An exposed isoleucine, flanked by a leucine, a valine and a histidine, marks the site studied here on the ubiquitin-like protein NEDD8. The starting binder was a 70-residue minibinder that faced this patch with its first and fourth helices.

Target sequence: MLIKVKTLTGKEIEIDIEPTDKVDRIKERVEEKEGIPPQQQRLIFSGKQMNDDKTAADYKVQGGSVLHLVLALRGGDSILTPCV

Starting binder: SDEISAELKEIILETFEKYAGAKYSEQYRALRATNSKKDYKKILKEIAEKDPRNANVMNFLISMIESMDS

A model of the two together, with the target as the first chain:
């Protein structure tokens, strides 16, 4: 099914996904088109941030759905380390 | 309803602060003080109209609020 992803610059991209595809796979499709690493992506659908481990069907994404792409401030890793 | 969810509010505020920064700190505080979609869209639209540099970000946030109804 074809879905649209809106970006902060006003650009819309179209990607082809399956309902069984996980969100992390959707982010890989976005990387192929925009060059943005998945760990820097936040995908928003119907006012909710999508979790990587869930599927498109879990959020009820359908053909023609519009997702919003927001960039994370930093990579998702914690920098709190107990090492010297 | 006319209210923005707590989850979406956090996303909007974080994005607004990142791209608008201290320039619009008064508007940021107004956005924090309300949950109304009408208030959010009014504030964001006024910025978009007078500040072409930030208009794309403001219009993107407005679009995200409007998509909640679908």

All structures and binding outcomes were computational predictions, not experimental measurements. Each design was built from and compared with the best so far, called the parent. Substitutions always refer to the binder.

## Design 1

I11L+F60L+S63H+M64H altered both helices. Binder I11 and M64 had packed on target I44, S63 had hydrogen-bonded to target K6 and H68, and F60 had covered target K6, T7, L8, H68 and V70. The combination was expected to reduce affinity sharply. No reliable bound structure emerged, perhaps because a smaller residue at 60 and a polar one at 64 covered the hydrophobic patch poorly.

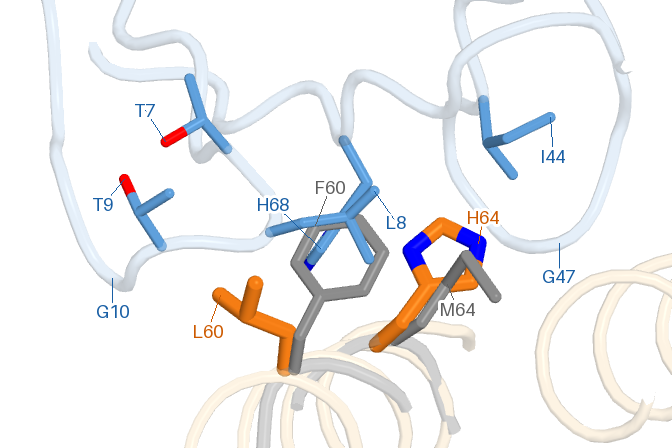
F60L+M64H overlaid on the parent's pose near target L8, I44 and H68, with old side chains gray, new ones orange and target residues blue. In every panel, a dashed line is a polar contact in that particular model; the text follows the consensus of the predictions, so the two can differ.

## Design 2

In K42R+S63D, binder K42 lay in helix 3 without a lasting target contact, while S63 had hydrogen-bonded to target K6 and H68. Affinity was expected to stay about the same. Binder R42 also made no lasting contact. D63 formed a salt bridge with target K6 and kept the bond to H68, apparently trading one polar interaction for a comparable one.

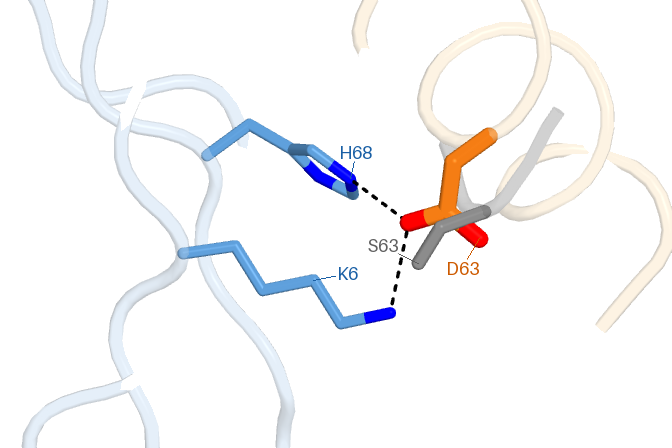
S63D beside target K6 and H68.

## Design 3

E7P+I11E changed helix 1, where E7 had touched target K48 and hydrogen-bonded to the Q49 backbone, and I11 had packed on target I44 and V70. The pair was expected to reduce affinity. Binder P7 lost its hold on the target, and contacts with target L73 disappeared. E11 gained a salt bridge with target R42, but its charge against I44 and V70 was probably costly.

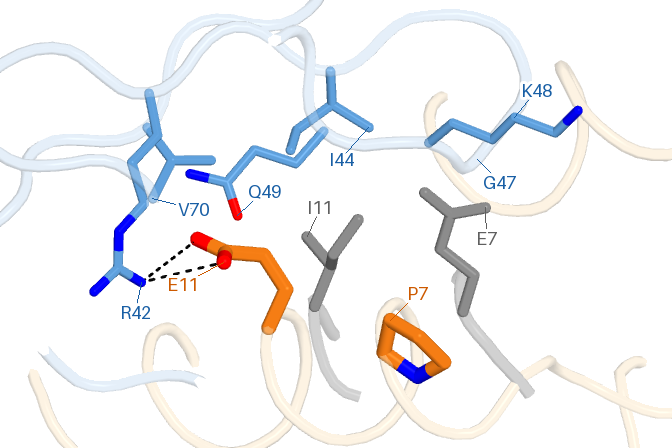
E7P+I11E near target R42, I44, Q49 and V70.

## Design 4

T15I+Y19W+S63T+M64L replaced binder T15, which had grazed target L8 and V70; Y19, which had packed on target L8; and S63 and M64, which had flanked target H68. Lower affinity was expected. Binder I15 packed on target V70, and W19 and L64 preserved the old contacts. T63 no longer bonded to target K6, and binder S70 lost its backbone bond to target S46. These losses may have contributed, though no substitution was isolated.

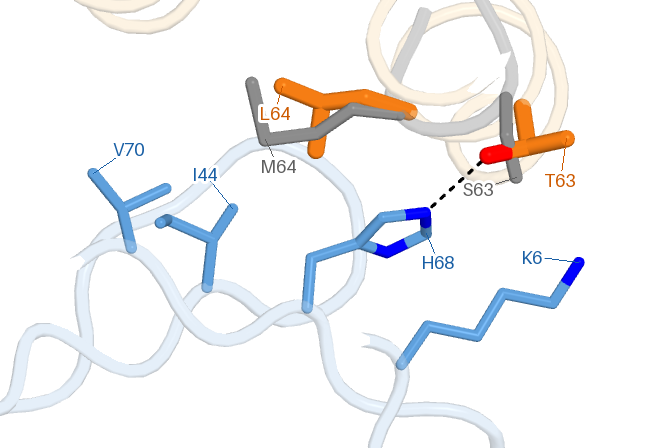
S63T+M64L near target K6, I44, H68 and V70.

## Design 5

V57A shortened a helix 4 side chain that had packed on target L8. It was expected to leave affinity essentially unchanged. Binder A57 only brushed that leucine, suggesting that the valine's packing had added little.

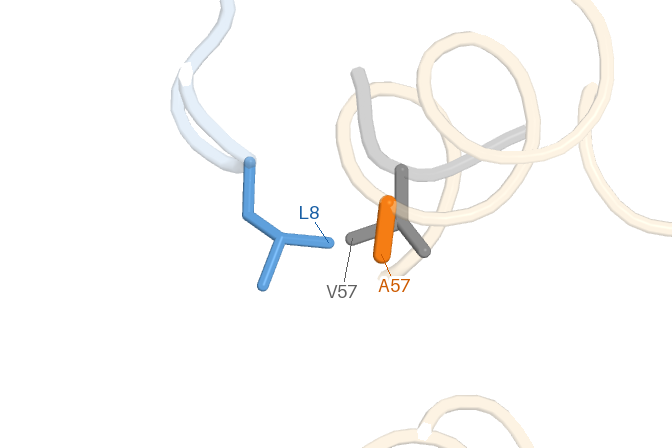
V57A beside target L8.

## Design 6

K18L replaced a helix 1 lysine that had rested on target L73. No appreciable change in affinity was expected. Binder L18 made no persistent contact, and E14 also left target L73, so these peripheral contacts appeared dispensable in the starting binder.

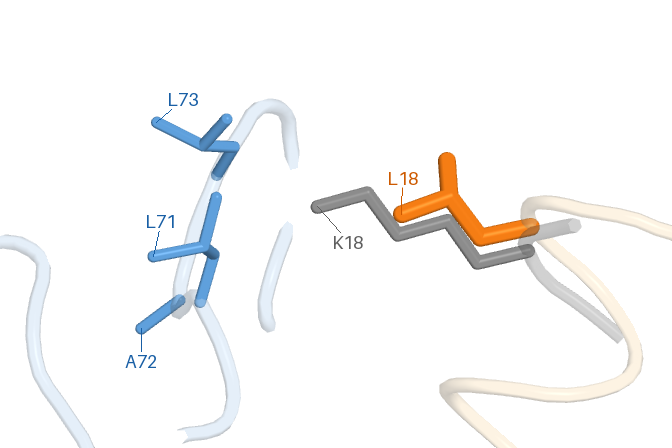
K18L near target L71, A72 and L73.

## Design 7

L8N+V57T+F60W+M64S changed binder L8, which had packed on target G47, and V57, F60 and M64, which together had spanned target L8, I44, H68 and V70. A large reduction in affinity was expected. The complex could not be modelled with confidence. Three polar replacements probably eroded the hydrophobic face, and tryptophan may have been too bulky.

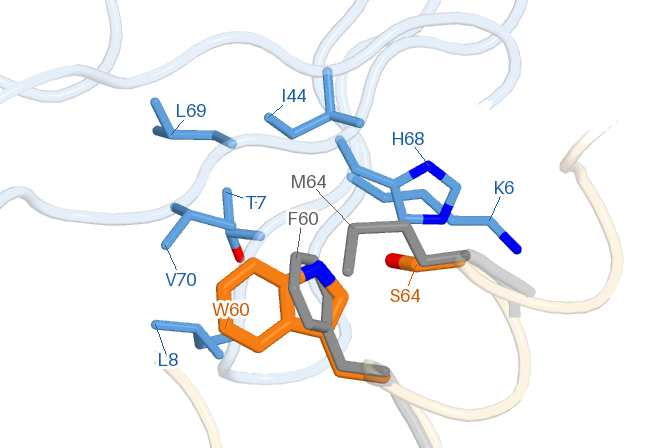
F60W+M64S overlaid on the parent's pose near target L8, I44, H68 and V70.

## Design 8

Before I11N+V57Y, binder I11 had packed on target I44 and V70, and V57 on target L8. This design was expected to reduce affinity greatly. Binder N11 still touched target I44 but lost V70, while Y57 stayed on target L8. As in design 3, a polar residue at 11 probably suited its greasy surroundings poorly, although crowding by the tyrosine could not be excluded.

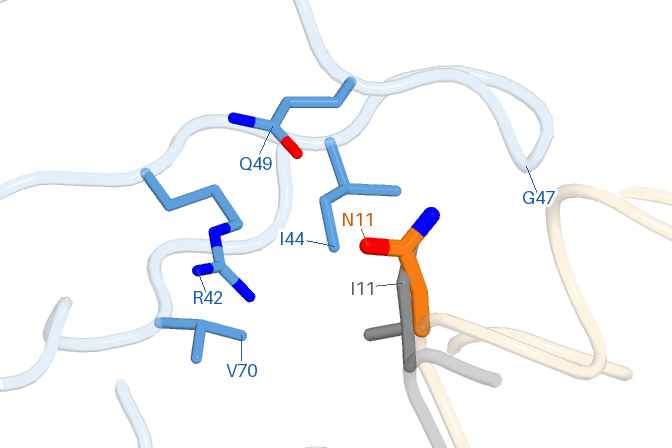
I11N near target R42, I44 and V70.

## Design 9

E7P+K18Y+N56G+F60K replaced residues that had contacted target K48 and Q49, L73, T9, and the surface around L8, respectively. Affinity was expected to fall steeply. No dependable binding mode was found. A charged lysine at the hydrophobic center was a plausible cause, and proline and glycine may also have destabilized the helices.

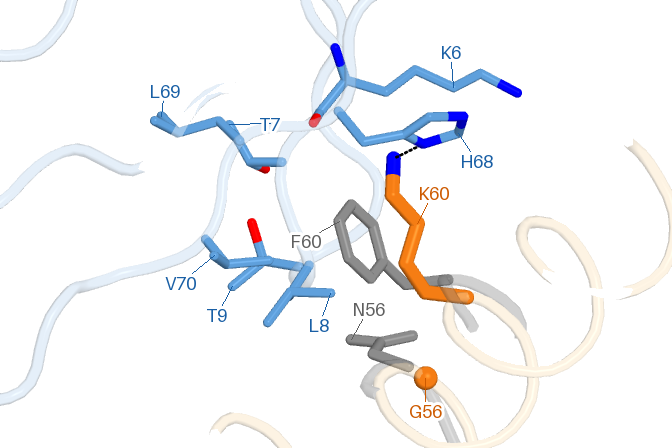
N56G+F60K near target K6, L8, T9 and H68.

## Design 10

In S5H+V57Y+S63Y+M64H, binder S5 had skimmed target G47, V57 had touched target L8, and S63 and M64 had both contacted target H68. The set was expected to reduce affinity severely. The binder's placement became uncertain, possibly because the added rings crowded helix 4 against the target.

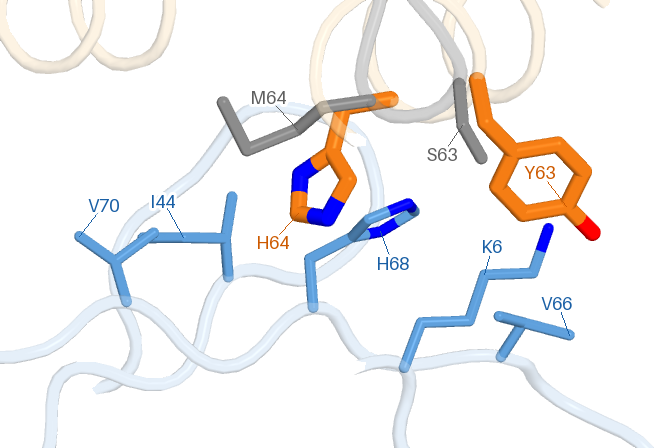
S63Y+M64H overlaid on the parent's pose near target K6, I44 and H68.

## Design 11

E14R+S67D replaced binder E14, which had formed a salt bridge with target R42 and touched L73, and S67, which had only grazed target S46 and H68. The expected affinity was similar to the parent's, so the starting binder remained the parent. Binder R14 placed a positive charge near target R42, whereas D67 hydrogen-bonded to the target S46 backbone and packed on H68. A loss and a gain may have cancelled.

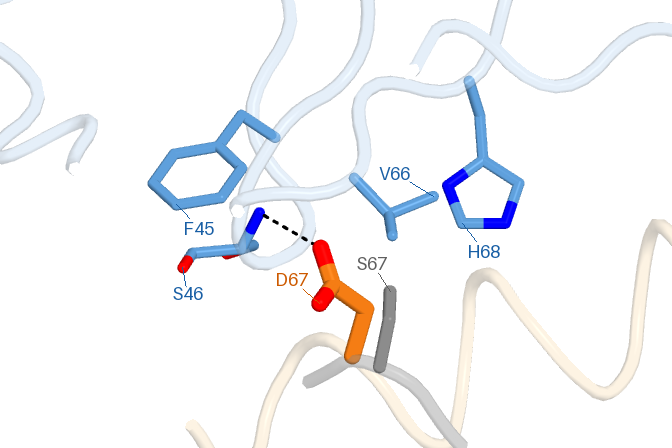
S67D near target F45, S46 and H68.

## Design 12

K18Y+S67D paired the same substitution near target S46 and H68 with replacement of the lysine that had touched target L73. It was expected to enhance affinity and became the parent. Binder Y18 packed on target L73, D67 repeated its contacts from design 11, and M64 now reached target V70. The aspartate's hydrogen bond and the tyrosine's broad ring could each have helped, but neither was tested alone.

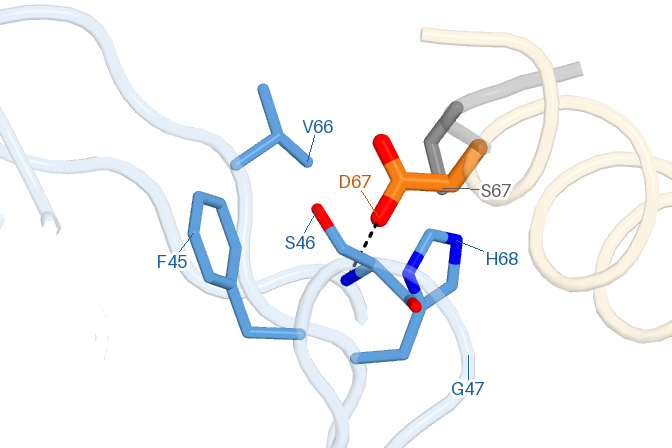
S67D beside target S46, G47 and H68.

## Design 13

F60V removed the ring that had stretched from target K6, T7 and L8 to H68 and V70. This single substitution was expected to reduce affinity. Binder V60 reached only target L8. In addition, binder M64 lost target I44, S63 its bond to H68, and D67 its bond to S46. The phenylalanine therefore seemed both to fill the site and to position the rest of helix 4.

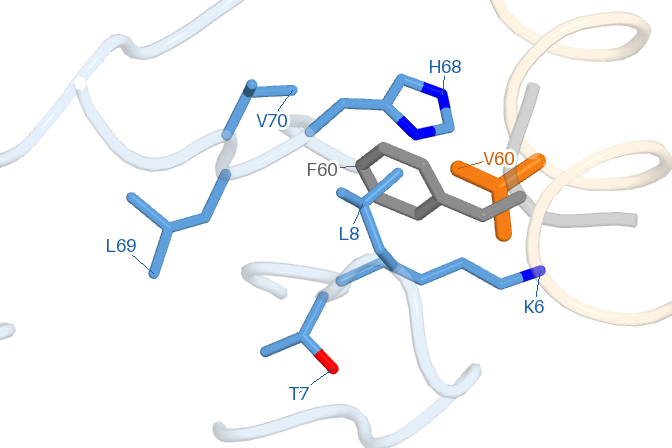
F60V near target K6, L8, H68 and V70.

## Design 14

L8V+F60I put β-branched residues in place of binder L8, which had touched target G47, and the broadly packed F60. A reduction in affinity was expected. Binder V8 kept its contact, but I60 reached only target K6 and L8, and M64 again lost target I44. The resemblance to design 13 suggested that hydrophobicity could not replace the ring's size and shape.

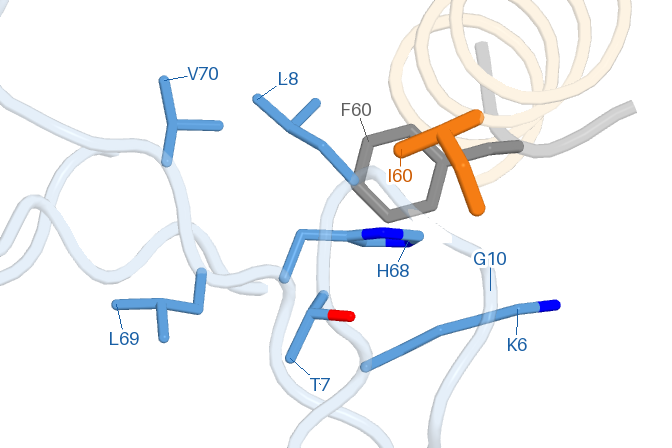
F60I near target K6, L8, H68 and V70.

## Design 15

E14R+Y18H+Y19R+F60H changed the binder's partners for target R42, L73 and L8, along with the central phenylalanine. Together these were expected to reduce affinity drastically. Modelling gave no trustworthy complex. Histidine offered a smaller, more polar ring, and the added arginines may have been repelled by target R42.

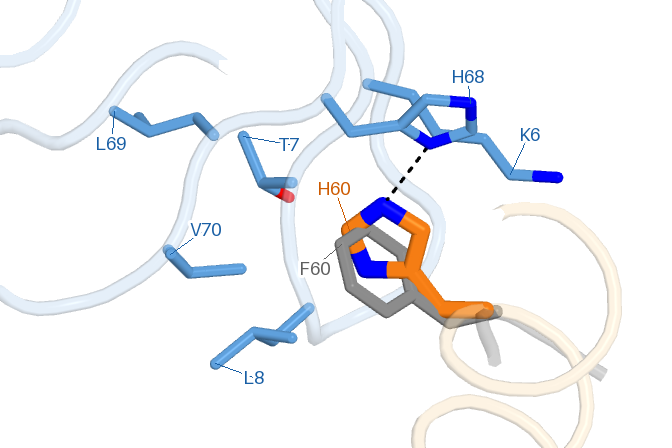
F60H near target K6, L8, H68 and V70.

## Design 16

E7Y+Y18Q replaced binder E7, which in this parent had touched target Q49 and hydrogen-bonded to its backbone, and Y18, which had packed on target L73. Much lower affinity was expected. Yet binder Y7 kept the backbone bond, added another bond to Q49 and packed on target K48, while Q18 still touched L73. The contacts did not explain the loss.

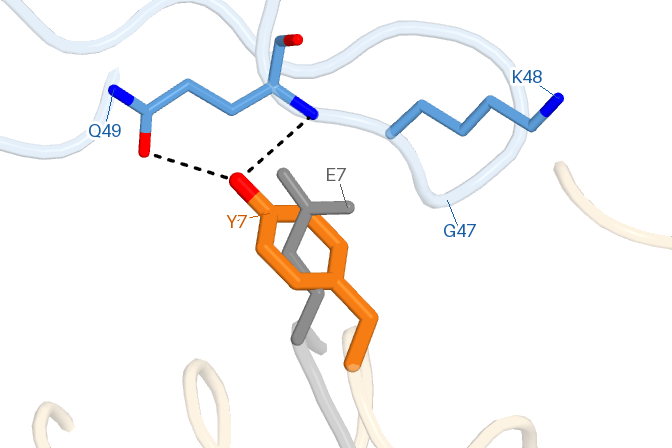
E7Y beside target G47, K48 and Q49.

## Design 17

D69P altered the loop after helix 4, where the aspartate had made no stable target contact. The substitution was expected to enhance affinity and was carried into a new parent. Binder P69 packed on target S46. Proline may also have stiffened the tail, and it removed a negative charge close to binder D67.

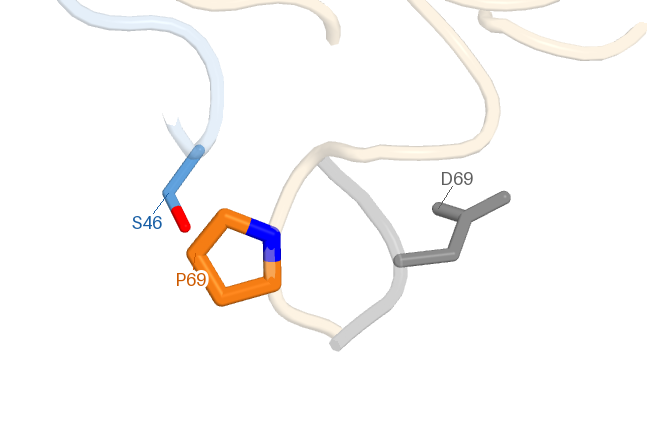
D69P beside target S46.

## Design 18

In D2N+K9R+Y19E+V57A, binder D2 and K9 had lacked steady target contacts, Y19 had packed on target L8, and V57 had only brushed it in this parent. Enhanced affinity was expected, and all four substitutions were kept. Binder N2 and R9 stayed off the interface, E19 still packed on target L8, and A57 formed a backbone-to-backbone hydrogen bond with it. Binder T15 and N56 gained packing on target L8 and G10, respectively. Smaller neighbors may have let this target loop settle closer, although V57A alone had been neutral in the starting binder.

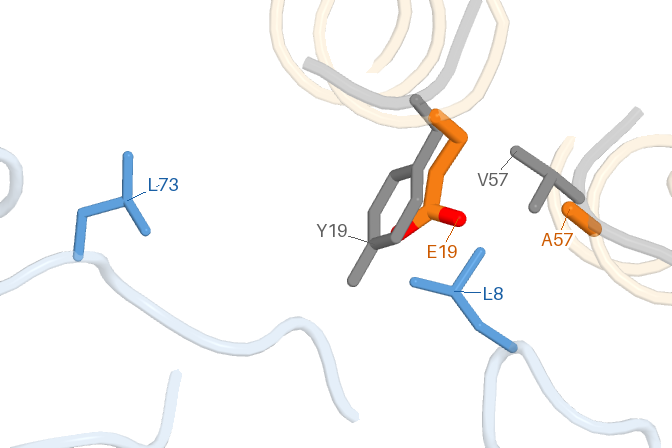
Y19E+V57A near target L8 and L73.

## The resulting binder

Design 18 was the best overall, carrying D2N+K9R+K18Y+Y19E+V57A+S67D+D69P. Its interface was modelled confidently, and it was expected to have much higher affinity than the starting binder.

Final binder: SNEISAELREIILETFEYEAGAKYSEQYRALRATNSKKDYKKILKEIAEKDPRNANAMNFLISMIEDMPS

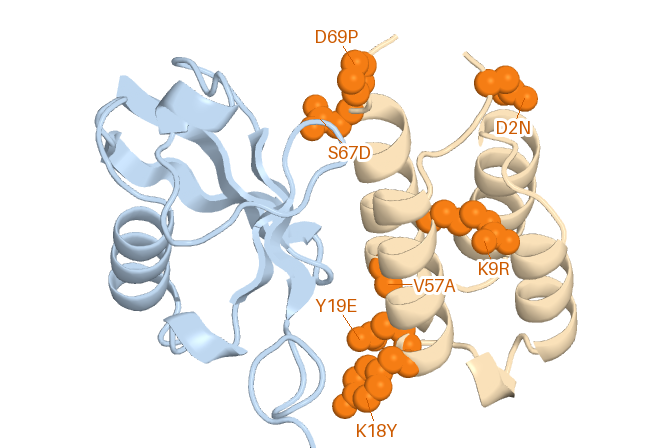
The final complex, with the target pale blue, the binder pale orange and side chains differing from the start shown as orange spheres.

## What the predictions favored

The predictions favored a hydrophobic core of binder I11, F60 and M64 over target L8, I44, H68 and V70. The evidence was clearest for phenylalanine at 60, since valine alone lowered expected affinity and every other replacement occurred in a poorer design. Isoleucine at 11 and methionine at 64 were supported only by combined substitutions.

At the rim, the favored binder placed E7 at the target Q49 backbone, E14 against target R42, and a small polar residue at 63 beside target H68. Binder Y18 covered target L73, D67 and P69 met target S46, and T15, E19, N56 and A57 surrounded the target L8 loop. Of these, only P69 was shown to improve the prediction on its own.

The results argued against polar or charged residues in the core, smaller side chains at 60 and bulky rings at 57 and 63, though most of these were tested only in combination. Added salt bridges or hydrogen bonds did not by themselves guarantee higher predicted affinity. The gains came from changes at the edges that left the hydrophobic center intact.